A nanobody against a Surfeit locus protein from Actinidia

A lysine stands out on one loop of the Surfeit locus protein from Actinidia, a positive charge among leucines, prolines and an isoleucine. This patch and the helices beside it form the site for the nanobody examined here. All structures and effects described below are computed rather than measured, and come from assessing the interface of predicted complexes.

The target sequence, possibly a single domain of the protein, is: MGKKGVKGGGATNDKEGKNLLGQPSFKELENGRFKCVEMGHEVPYHAKDLYANPKHCRLGLIDAAVARNQPPLNMFLPNPLSSSKLICKLTGDTVNKSEEHIWKHINGKTFLQYVREKGS

The starting nanobody sequence is: EVQLVESGGGQVETGGSLRLSCQASGSISRLDDMAWFRQRPGKEREFVATINIRSGLTTYGSSVKGRFTISRDNAKSTVYLQMNSLKPEDTAVYYCYAYRGYDQSWGQGTQVTVSS

The two are predicted to dock like this:
């Protein structure tokens, strides 16, 4: 039961937002190394999976999405006072900068009610 | 890089009003957002209000919603914060903030003091 417990979000959503932004994108370089498109780091082929999983990569993907105004992160400002937090442009709430907290916020009743009220 | 200068701070009685201005060194039409933050005595800076420059969408922190209004005047490259029904807990240094992609700028801050 728990293994199939897809009760909210679509079948393709990661569960509770842990992989909301997916994997970083890579460009293969002429020297056989790979460059992360979102953050600019170069890694050898064998390190791509190790690069993608650590918290610092997940935070970097969030920062890149916010800076690029990429949905759903287009609804957030960086919190200039705390690198660990974002400000929701719709509700004014401070949200922890993690994919799980972002997912919970944008699927929350408060956020969804603001979407209806601001009409857009 | 945009430079920001706040003005309009001062002392006011509880229940009073004050209007802050933030003038940018260039056109604000190319910014994504401008915002106000504040730092109350002994506290960390906190979000007050933001305005999306293109759409005009405004958002407020819960402690100021209904009392404060952020607005913009593109011709003057200025963003305003109209503060009504001021309370002693609104006493703070108010900072203007501008954001575009990876670039961000802060003003130097303006003091607002609300007396009982």

Residues are numbered sequentially along each chain, not by an antibody scheme. In the starting complex, the target's lysine, Lys89, forms a salt bridge with Asp33 of the binder's CDR1. CDR2 lies along target residues 89 to 91 and reaches Lys118, while CDR3 and several framework residues cover the target's Leu77, Pro78, Pro80 and Leu81. Each design is made from, and compared with, the best sequence so far, called the parent sequence.

The first design, Asp33Lys/Leu57Ile, is predicted to weaken binding. In the parent, Asp33 rests on target Leu77 as well as pairing with Lys89, and Leu57 lies against target Lys118. The variant has no reliable bound arrangement. Repulsion between the new lysine and Lys89 is a likely cause, although the substitutions are not tested separately.

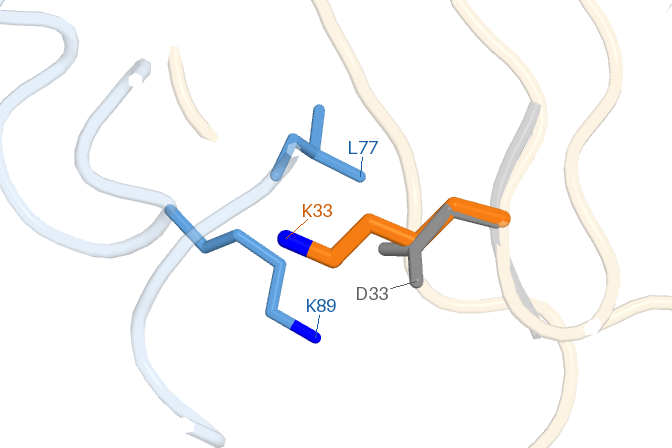
Asp33Lys is laid onto the parent's pose near target Leu77 and Lys89, with the old side chain gray, the new one orange and target residues blue. Dashes in these pictures mark polar contacts in a single prediction; the description keeps to bonds found in a majority of the models.

Thr58Ile/Gly101Leu gives a predicted loss. The parent's Thr58 hydrogen-bonds through its backbone to target Lys118, and its Gly101 only grazes target Ala67. The variant cannot be placed with confidence, and these modest contacts do not explain why.

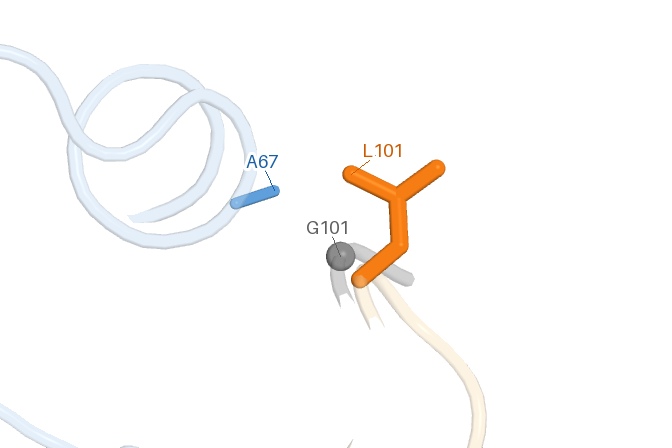
Gly101Leu is shown beside target Ala67.

Thr59Val is predicted to be harmful. Binder Thr59 lies against target Lys89, Leu90 and Thr91 and hydrogen-bonds to the Lys89 backbone. Valine has almost the same shape, with a methyl in place of the hydroxyl, yet yields no dependable complex. This suggests that the loop needs a hydrogen-bonding partner as well as a fit in shape.

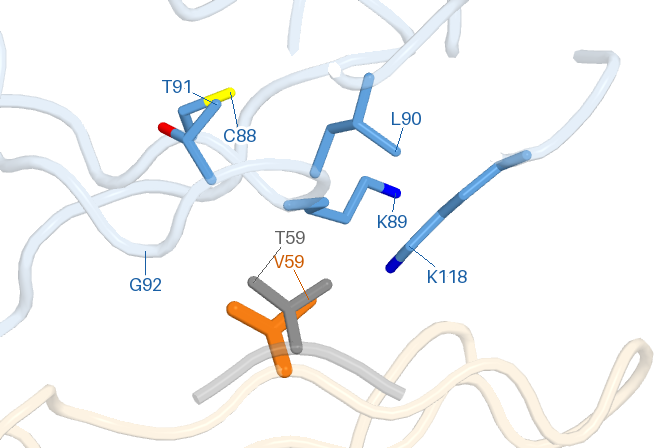
Thr59Val is shown with target residues Cys88 to Gly92 and Lys118.

Tyr99Gln/Gly101Ala is predicted to be tolerated, with binding about unchanged. Binder Tyr99 contacts target Leu77 and Pro78 and hydrogen-bonds to the Val66 backbone, whereas glutamine keeps only the Pro78 contact. Alanine, like glycine, scarcely reaches target Ala67. The aromatic ring therefore seems dispensable in this setting, but without a gain the starting sequence remains the parent.

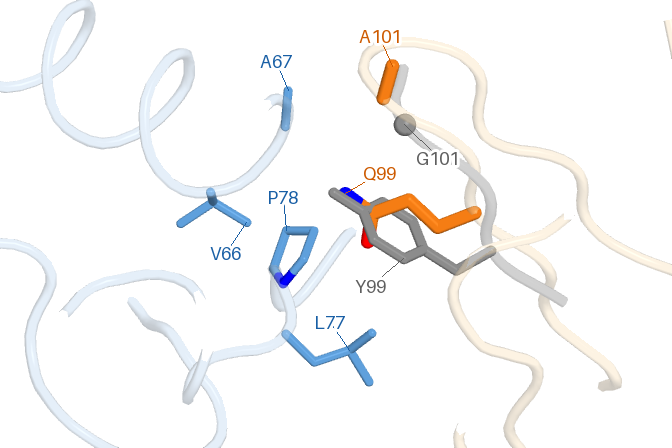
Tyr99Gln and Gly101Ala are shown among target Val66, Ala67, Leu77 and Pro78.

Leu57Met/Thr58Tyr is predicted to strengthen binding greatly. Where leucine lay against target Lys118, the longer, flexible methionine meets target Met75, and tyrosine preserves the backbone hydrogen bond from position 58 to Lys118. The neighbours adjust too. Binder Thr59 exchanges its bond to the target's Lys89 backbone for bonds to those of Leu90 and Gly92, Asp33 now presses against Lys89, and binder Tyr99 loses its bond to target Val66. The pair may seat CDR2 better along the loop, though neither substitution can take the credit alone. This design becomes the parent sequence.

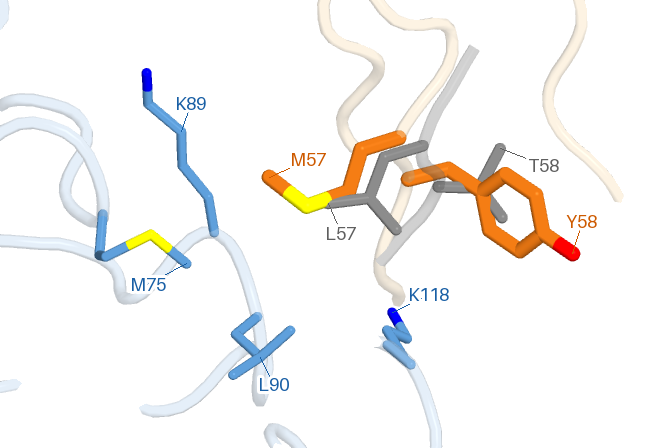
Leu57Met and Thr58Tyr are shown with target Met75, Lys89, Leu90 and Lys118.

With Thr59His, predicted binding is much weaker. The parent's threonine sits close enough to bond to the main chain of target Leu90 and Gly92, and the histidine variant finds no convincing position. An imidazole can form hydrogen bonds, but is probably too bulky for so close an approach.

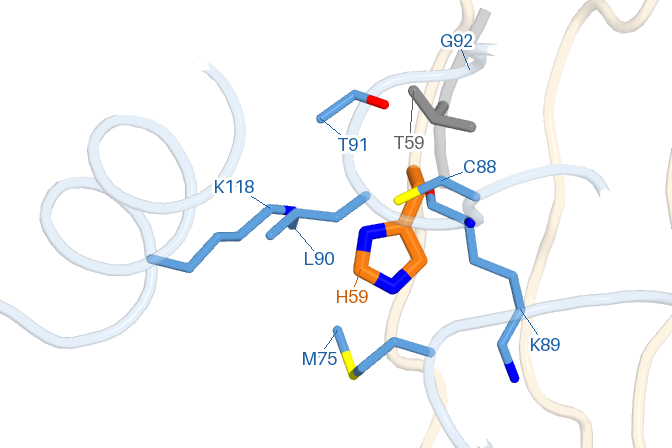
Thr59His is shown with target Met75, Cys88 to Gly92 and Lys118.

Thr59Arg brings a large predicted loss. It removes the same threonine from the loop, and the modelled complex is again uncertain. Arginine is rich in hydrogen-bond donors, but they lie at the end of a long side chain and bring positive charge near target Lys89, either of which could be unfavorable.

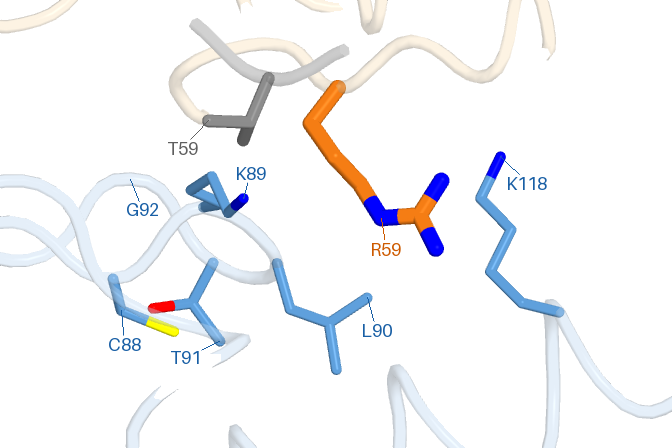
Thr59Arg is shown against target Cys88 to Gly92 and Lys118.

Thr50Phe/Gly101Leu is predicted to weaken binding. Binder Thr50 only brushes target Leu77, while phenylalanine lies against target Lys89; the new leucine remains at the fringe of target Ala67. Meanwhile, binder Asp33 loses its close packing with Lys89, and Thr59 its packing with target Gly92. The ring may gain its contact by displacing more useful ones.

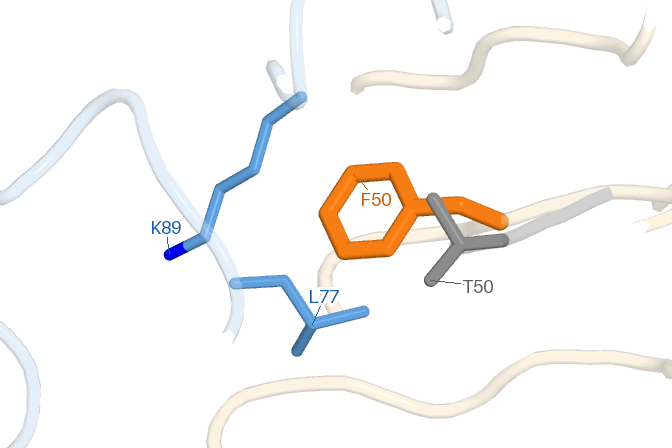
Thr50Phe is shown near target Leu77 and Lys89.

Arg54Gly/Tyr99Lys is predicted to be damaging. Glycine gives up the arginine's marginal contact with target Asn69. Lysine leaves the tyrosine's place on target Leu77 and Pro78, settles against Val66, and hydrogen-bonds to the Val66 backbone and to Asn69. Binder Asp32 also bonds to Asn69, and binder Tyr102 reaches target Ala64. Elsewhere, however, binder Thr59 parts from target Gly92, and binder Lys65 loses its hydrogen bond to target Tyr114. The gains on one side of the site apparently fail to repay the losses on the other.

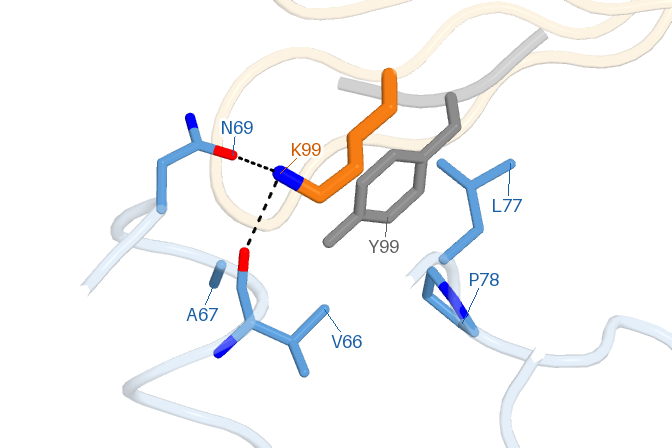
Tyr99Lys is shown with target Val66, Ala67, Asn69, Leu77 and Pro78.

For Tyr58Leu/Tyr97Asn, predicted binding is far weaker. The parent's Tyr58 bonds to target Lys118 through its backbone, which leucine could in principle also do, while its Tyr97 lies on target Pro80. Aromatic rings pack well against proline, and a small polar asparagine would cover it poorly. That is a plausible cause, but the paired design offers no trustworthy structure to check it against.

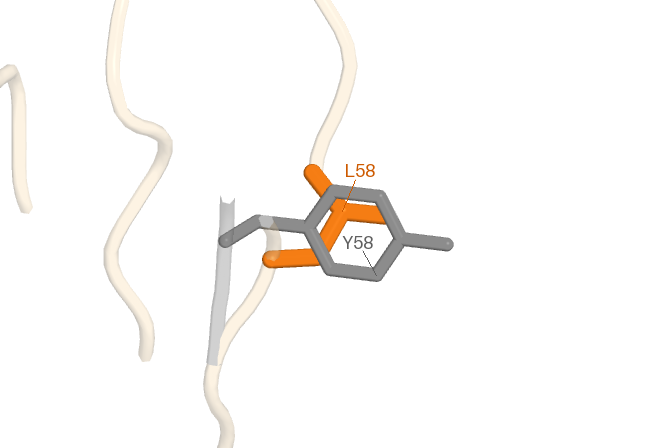
Tyr58Leu is shown with no target residue close enough to be drawn.

Thr59Ser/Tyr99Arg is predicted to be advantageous. Serine keeps the hydroxyl and sheds the methyl group, and its hydrogen bonds go to the backbone of target Cys88, Lys89 and Gly92, where threonine's went to Leu90 and Gly92. Arginine gives up target Leu77, stays on Pro78 and bonds to Asn69, although its charge comes close to that of Lys89. In addition, binder Asp32 bonds to Asn69 and binder Met57 gains contact with Leu90. A closer fit of serine to the loop and better engagement of Asn69 may both contribute. Both substitutions pass into the parent sequence.

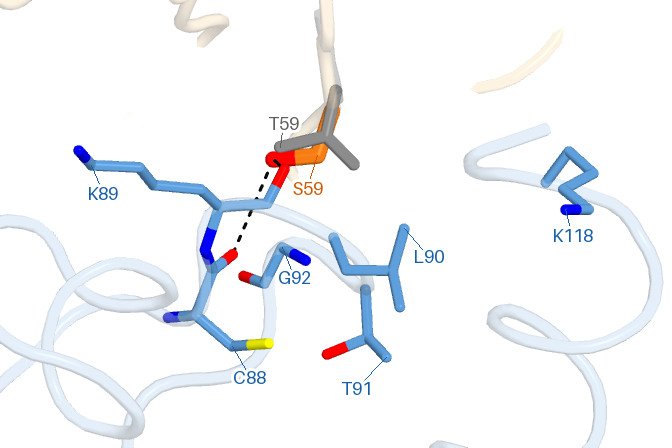
Thr59Ser is shown alongside target Cys88 to Gly92 and Lys118.

Asn52Pro/Arg54Gly is predicted to be very harmful. Proline, like asparagine, hardly touches target Lys89, and glycine loses only a glancing contact with target Asn69. Further along CDR2, however, Met57 comes away from Lys89 and Ser59 loses its bond to the target's Cys88 backbone. Proline restricts a backbone and glycine loosens it, so the pair probably acts by altering the shape of CDR2.

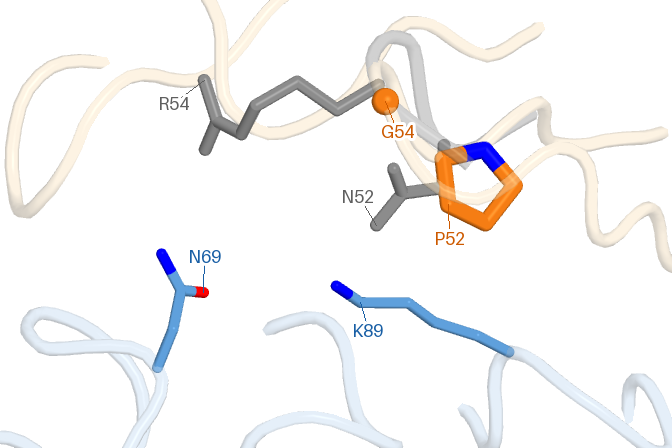
Asn52Pro and Arg54Gly are shown with target Asn69 and Lys89.

Tyr58Arg/Arg99Met produces a large predicted loss. In this parent, Tyr58 merely skims target Lys89 and Leu90; arginine in its place makes a backbone hydrogen bond to target Lys118. Methionine at 99 still covers target Pro78 but cannot replace the arginine's bond to Asn69. The binder also loses the links from Asp32 to Asn69, from Met57 to Leu90 and from Ser59 to target Cys88. These all arrived with Thr59Ser/Tyr99Arg, which suggests that they depend on one another.

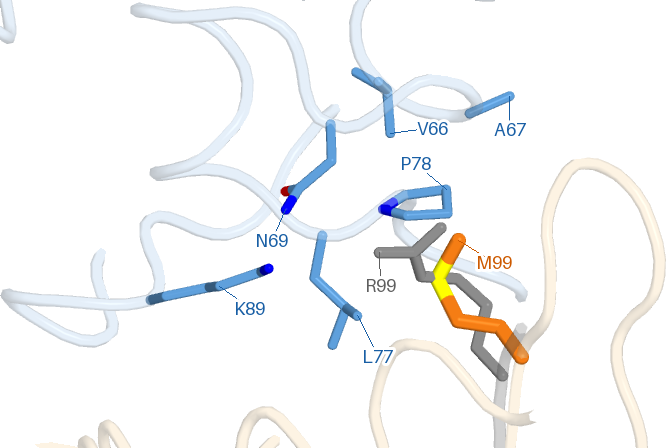
Arg99Met is shown among target Val66, Ala67, Asn69, Leu77, Pro78 and Lys89.

Arg54Gln/Ser59Leu is predicted to weaken binding severely. The parent's Arg54 is peripheral to target Asn69, whereas its Ser59 bonds directly to the target loop's backbone. No credible complex emerges for the variant. Leucine, larger and lacking a hydroxyl, is the likelier cause given the single substitutions at 59, although glutamine may contribute.

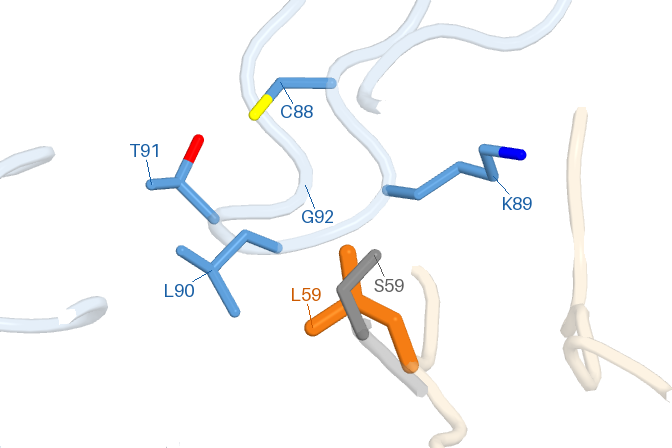
Ser59Leu is shown beside target residues Cys88 to Gly92.

Tyr97Asp/Gly101Arg is predicted to be highly damaging. It replaces the ring lying on target Pro80 with a short carboxylate and puts a long, charged side chain where glycine just reached target Ala67. The binding geometry is left unresolved. Loss of cover for the proline and crowding near the helix are both possible reasons.

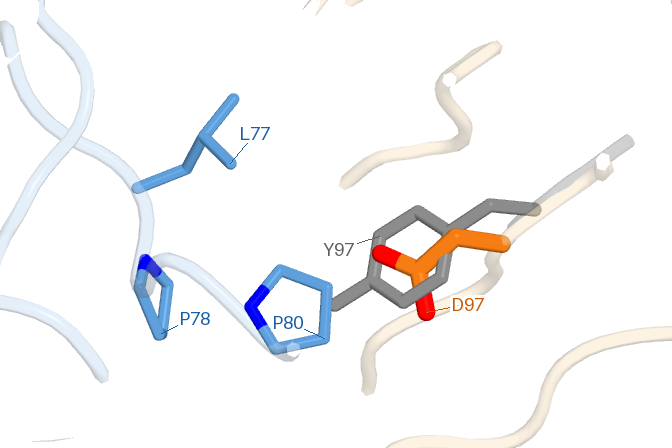
Tyr97Asp is shown with target Leu77, Pro78 and Pro80.

With Asp33Ser alone, predicted binding is much weaker. The binder's aspartate rests against target Leu77 and Lys89 and forms a salt bridge with the latter; with serine, the nanobody has no well-defined placement. Because serine is small and neutral, the result suggests that losing the carboxylate is damaging even when no repulsion is introduced.

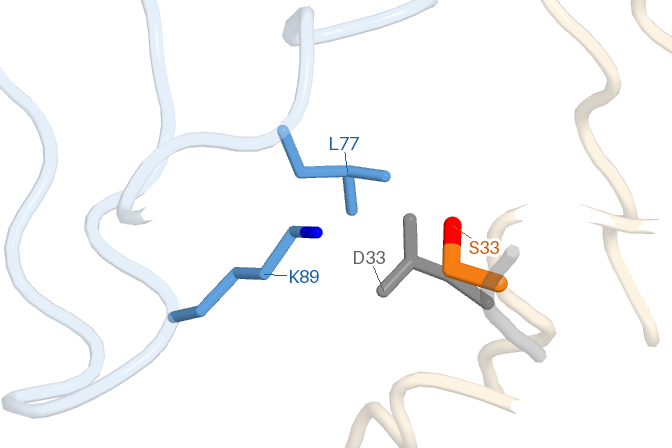
Asp33Ser is shown next to target Leu77 and Lys89.

Tyr97Asp/Gly101Ile gives a large predicted loss. The tyrosine on target Pro80 is again removed, now with a hydrophobic residue replacing the glycine near target Ala67, and again no reliable complex results. Similar outcomes with such different partners point toward Tyr97Asp, although bulk at binder position 101 is also common to both designs.

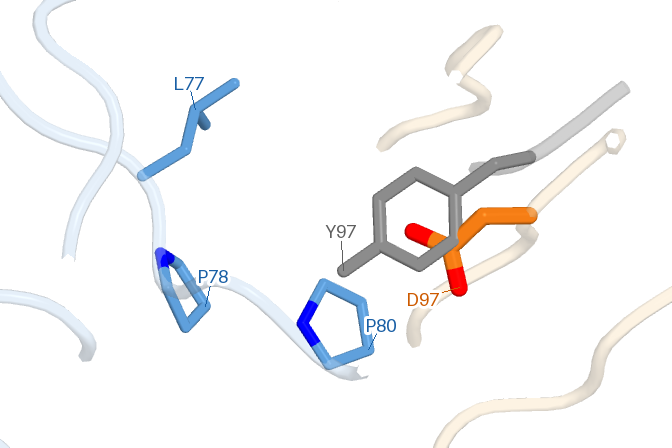
Tyr97Asp is shown near target Leu77, Pro78 and Pro80.

Asn52Asp is predicted to strengthen binding. The binder's asparagine only grazes target Lys89, whereas aspartate, almost identical in size, packs against it and forms a salt bridge. Binder Ser59 also closes against this lysine. As the only substitution, Asn52Asp accounts for the gain, most plausibly by adding a complementary charge without adding bulk, and it is retained.

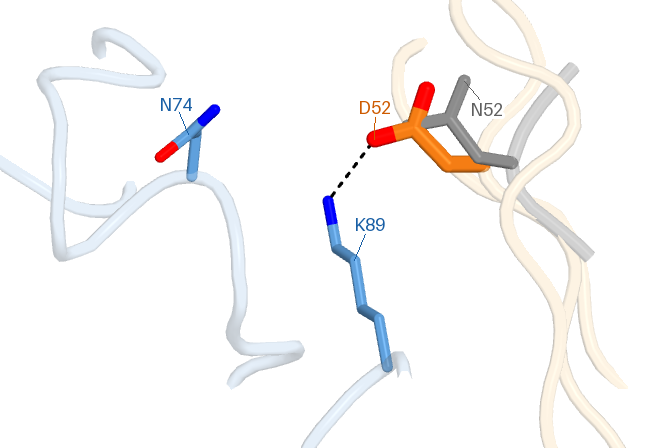
Asn52Asp is shown with target Asn74 and Lys89.

The best design overall is therefore Asn52Asp/Leu57Met/Thr58Tyr/Thr59Ser/Tyr99Arg, whose predicted binding is far stronger than that of the starting nanobody and whose interface is modelled with confidence.

Its sequence is: EVQLVESGGGQVETGGSLRLSCQASGSISRLDDMAWFRQRPGKEREFVATIDIRSGMYSYGSSVKGRFTISRDNAKSTVYLQMNSLKPEDTAVYYCYARRGYDQSWGQGTQVTVSS

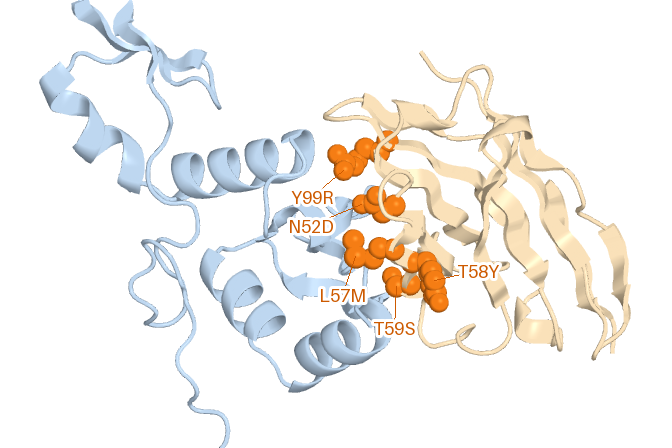
The whole final complex is shown with the target pale blue, the binder pale orange and the side chains that differ from the start as orange spheres.

The predictions favor a binder that meets both the charge of target Lys89 and the backbone around it. Aspartates at binder positions 33 and 52 supply the salt bridges, and a small hydroxyl side chain at 59, serine or threonine, bonds to the main chain of the loop. These preferences have the firmest support, because single substitutions test them. Paired substitutions favor methionine at 57, against target Met75 and Leu90, together with tyrosine at 58. They also favor arginine at the more permissive position 99, reaching target Pro78 and Asn69, and retention of the binder's aromatic Tyr97 on target Pro80. Framework residues Phe37, Arg45, Phe47 and Trp106 cover the target's Pro80, Leu81 and Ile87 in both the starting and final complexes, though no design varies them.

The predictions disfavor removing the acid at binder position 33 and placing a bulky or purely hydrophobic residue at 59. Less certainly, since each was accompanied by another substitution, they disfavor small polar residues at 97, large residues at 101, phenylalanine at 50, and proline at 52 or glycine at 54 within CDR2.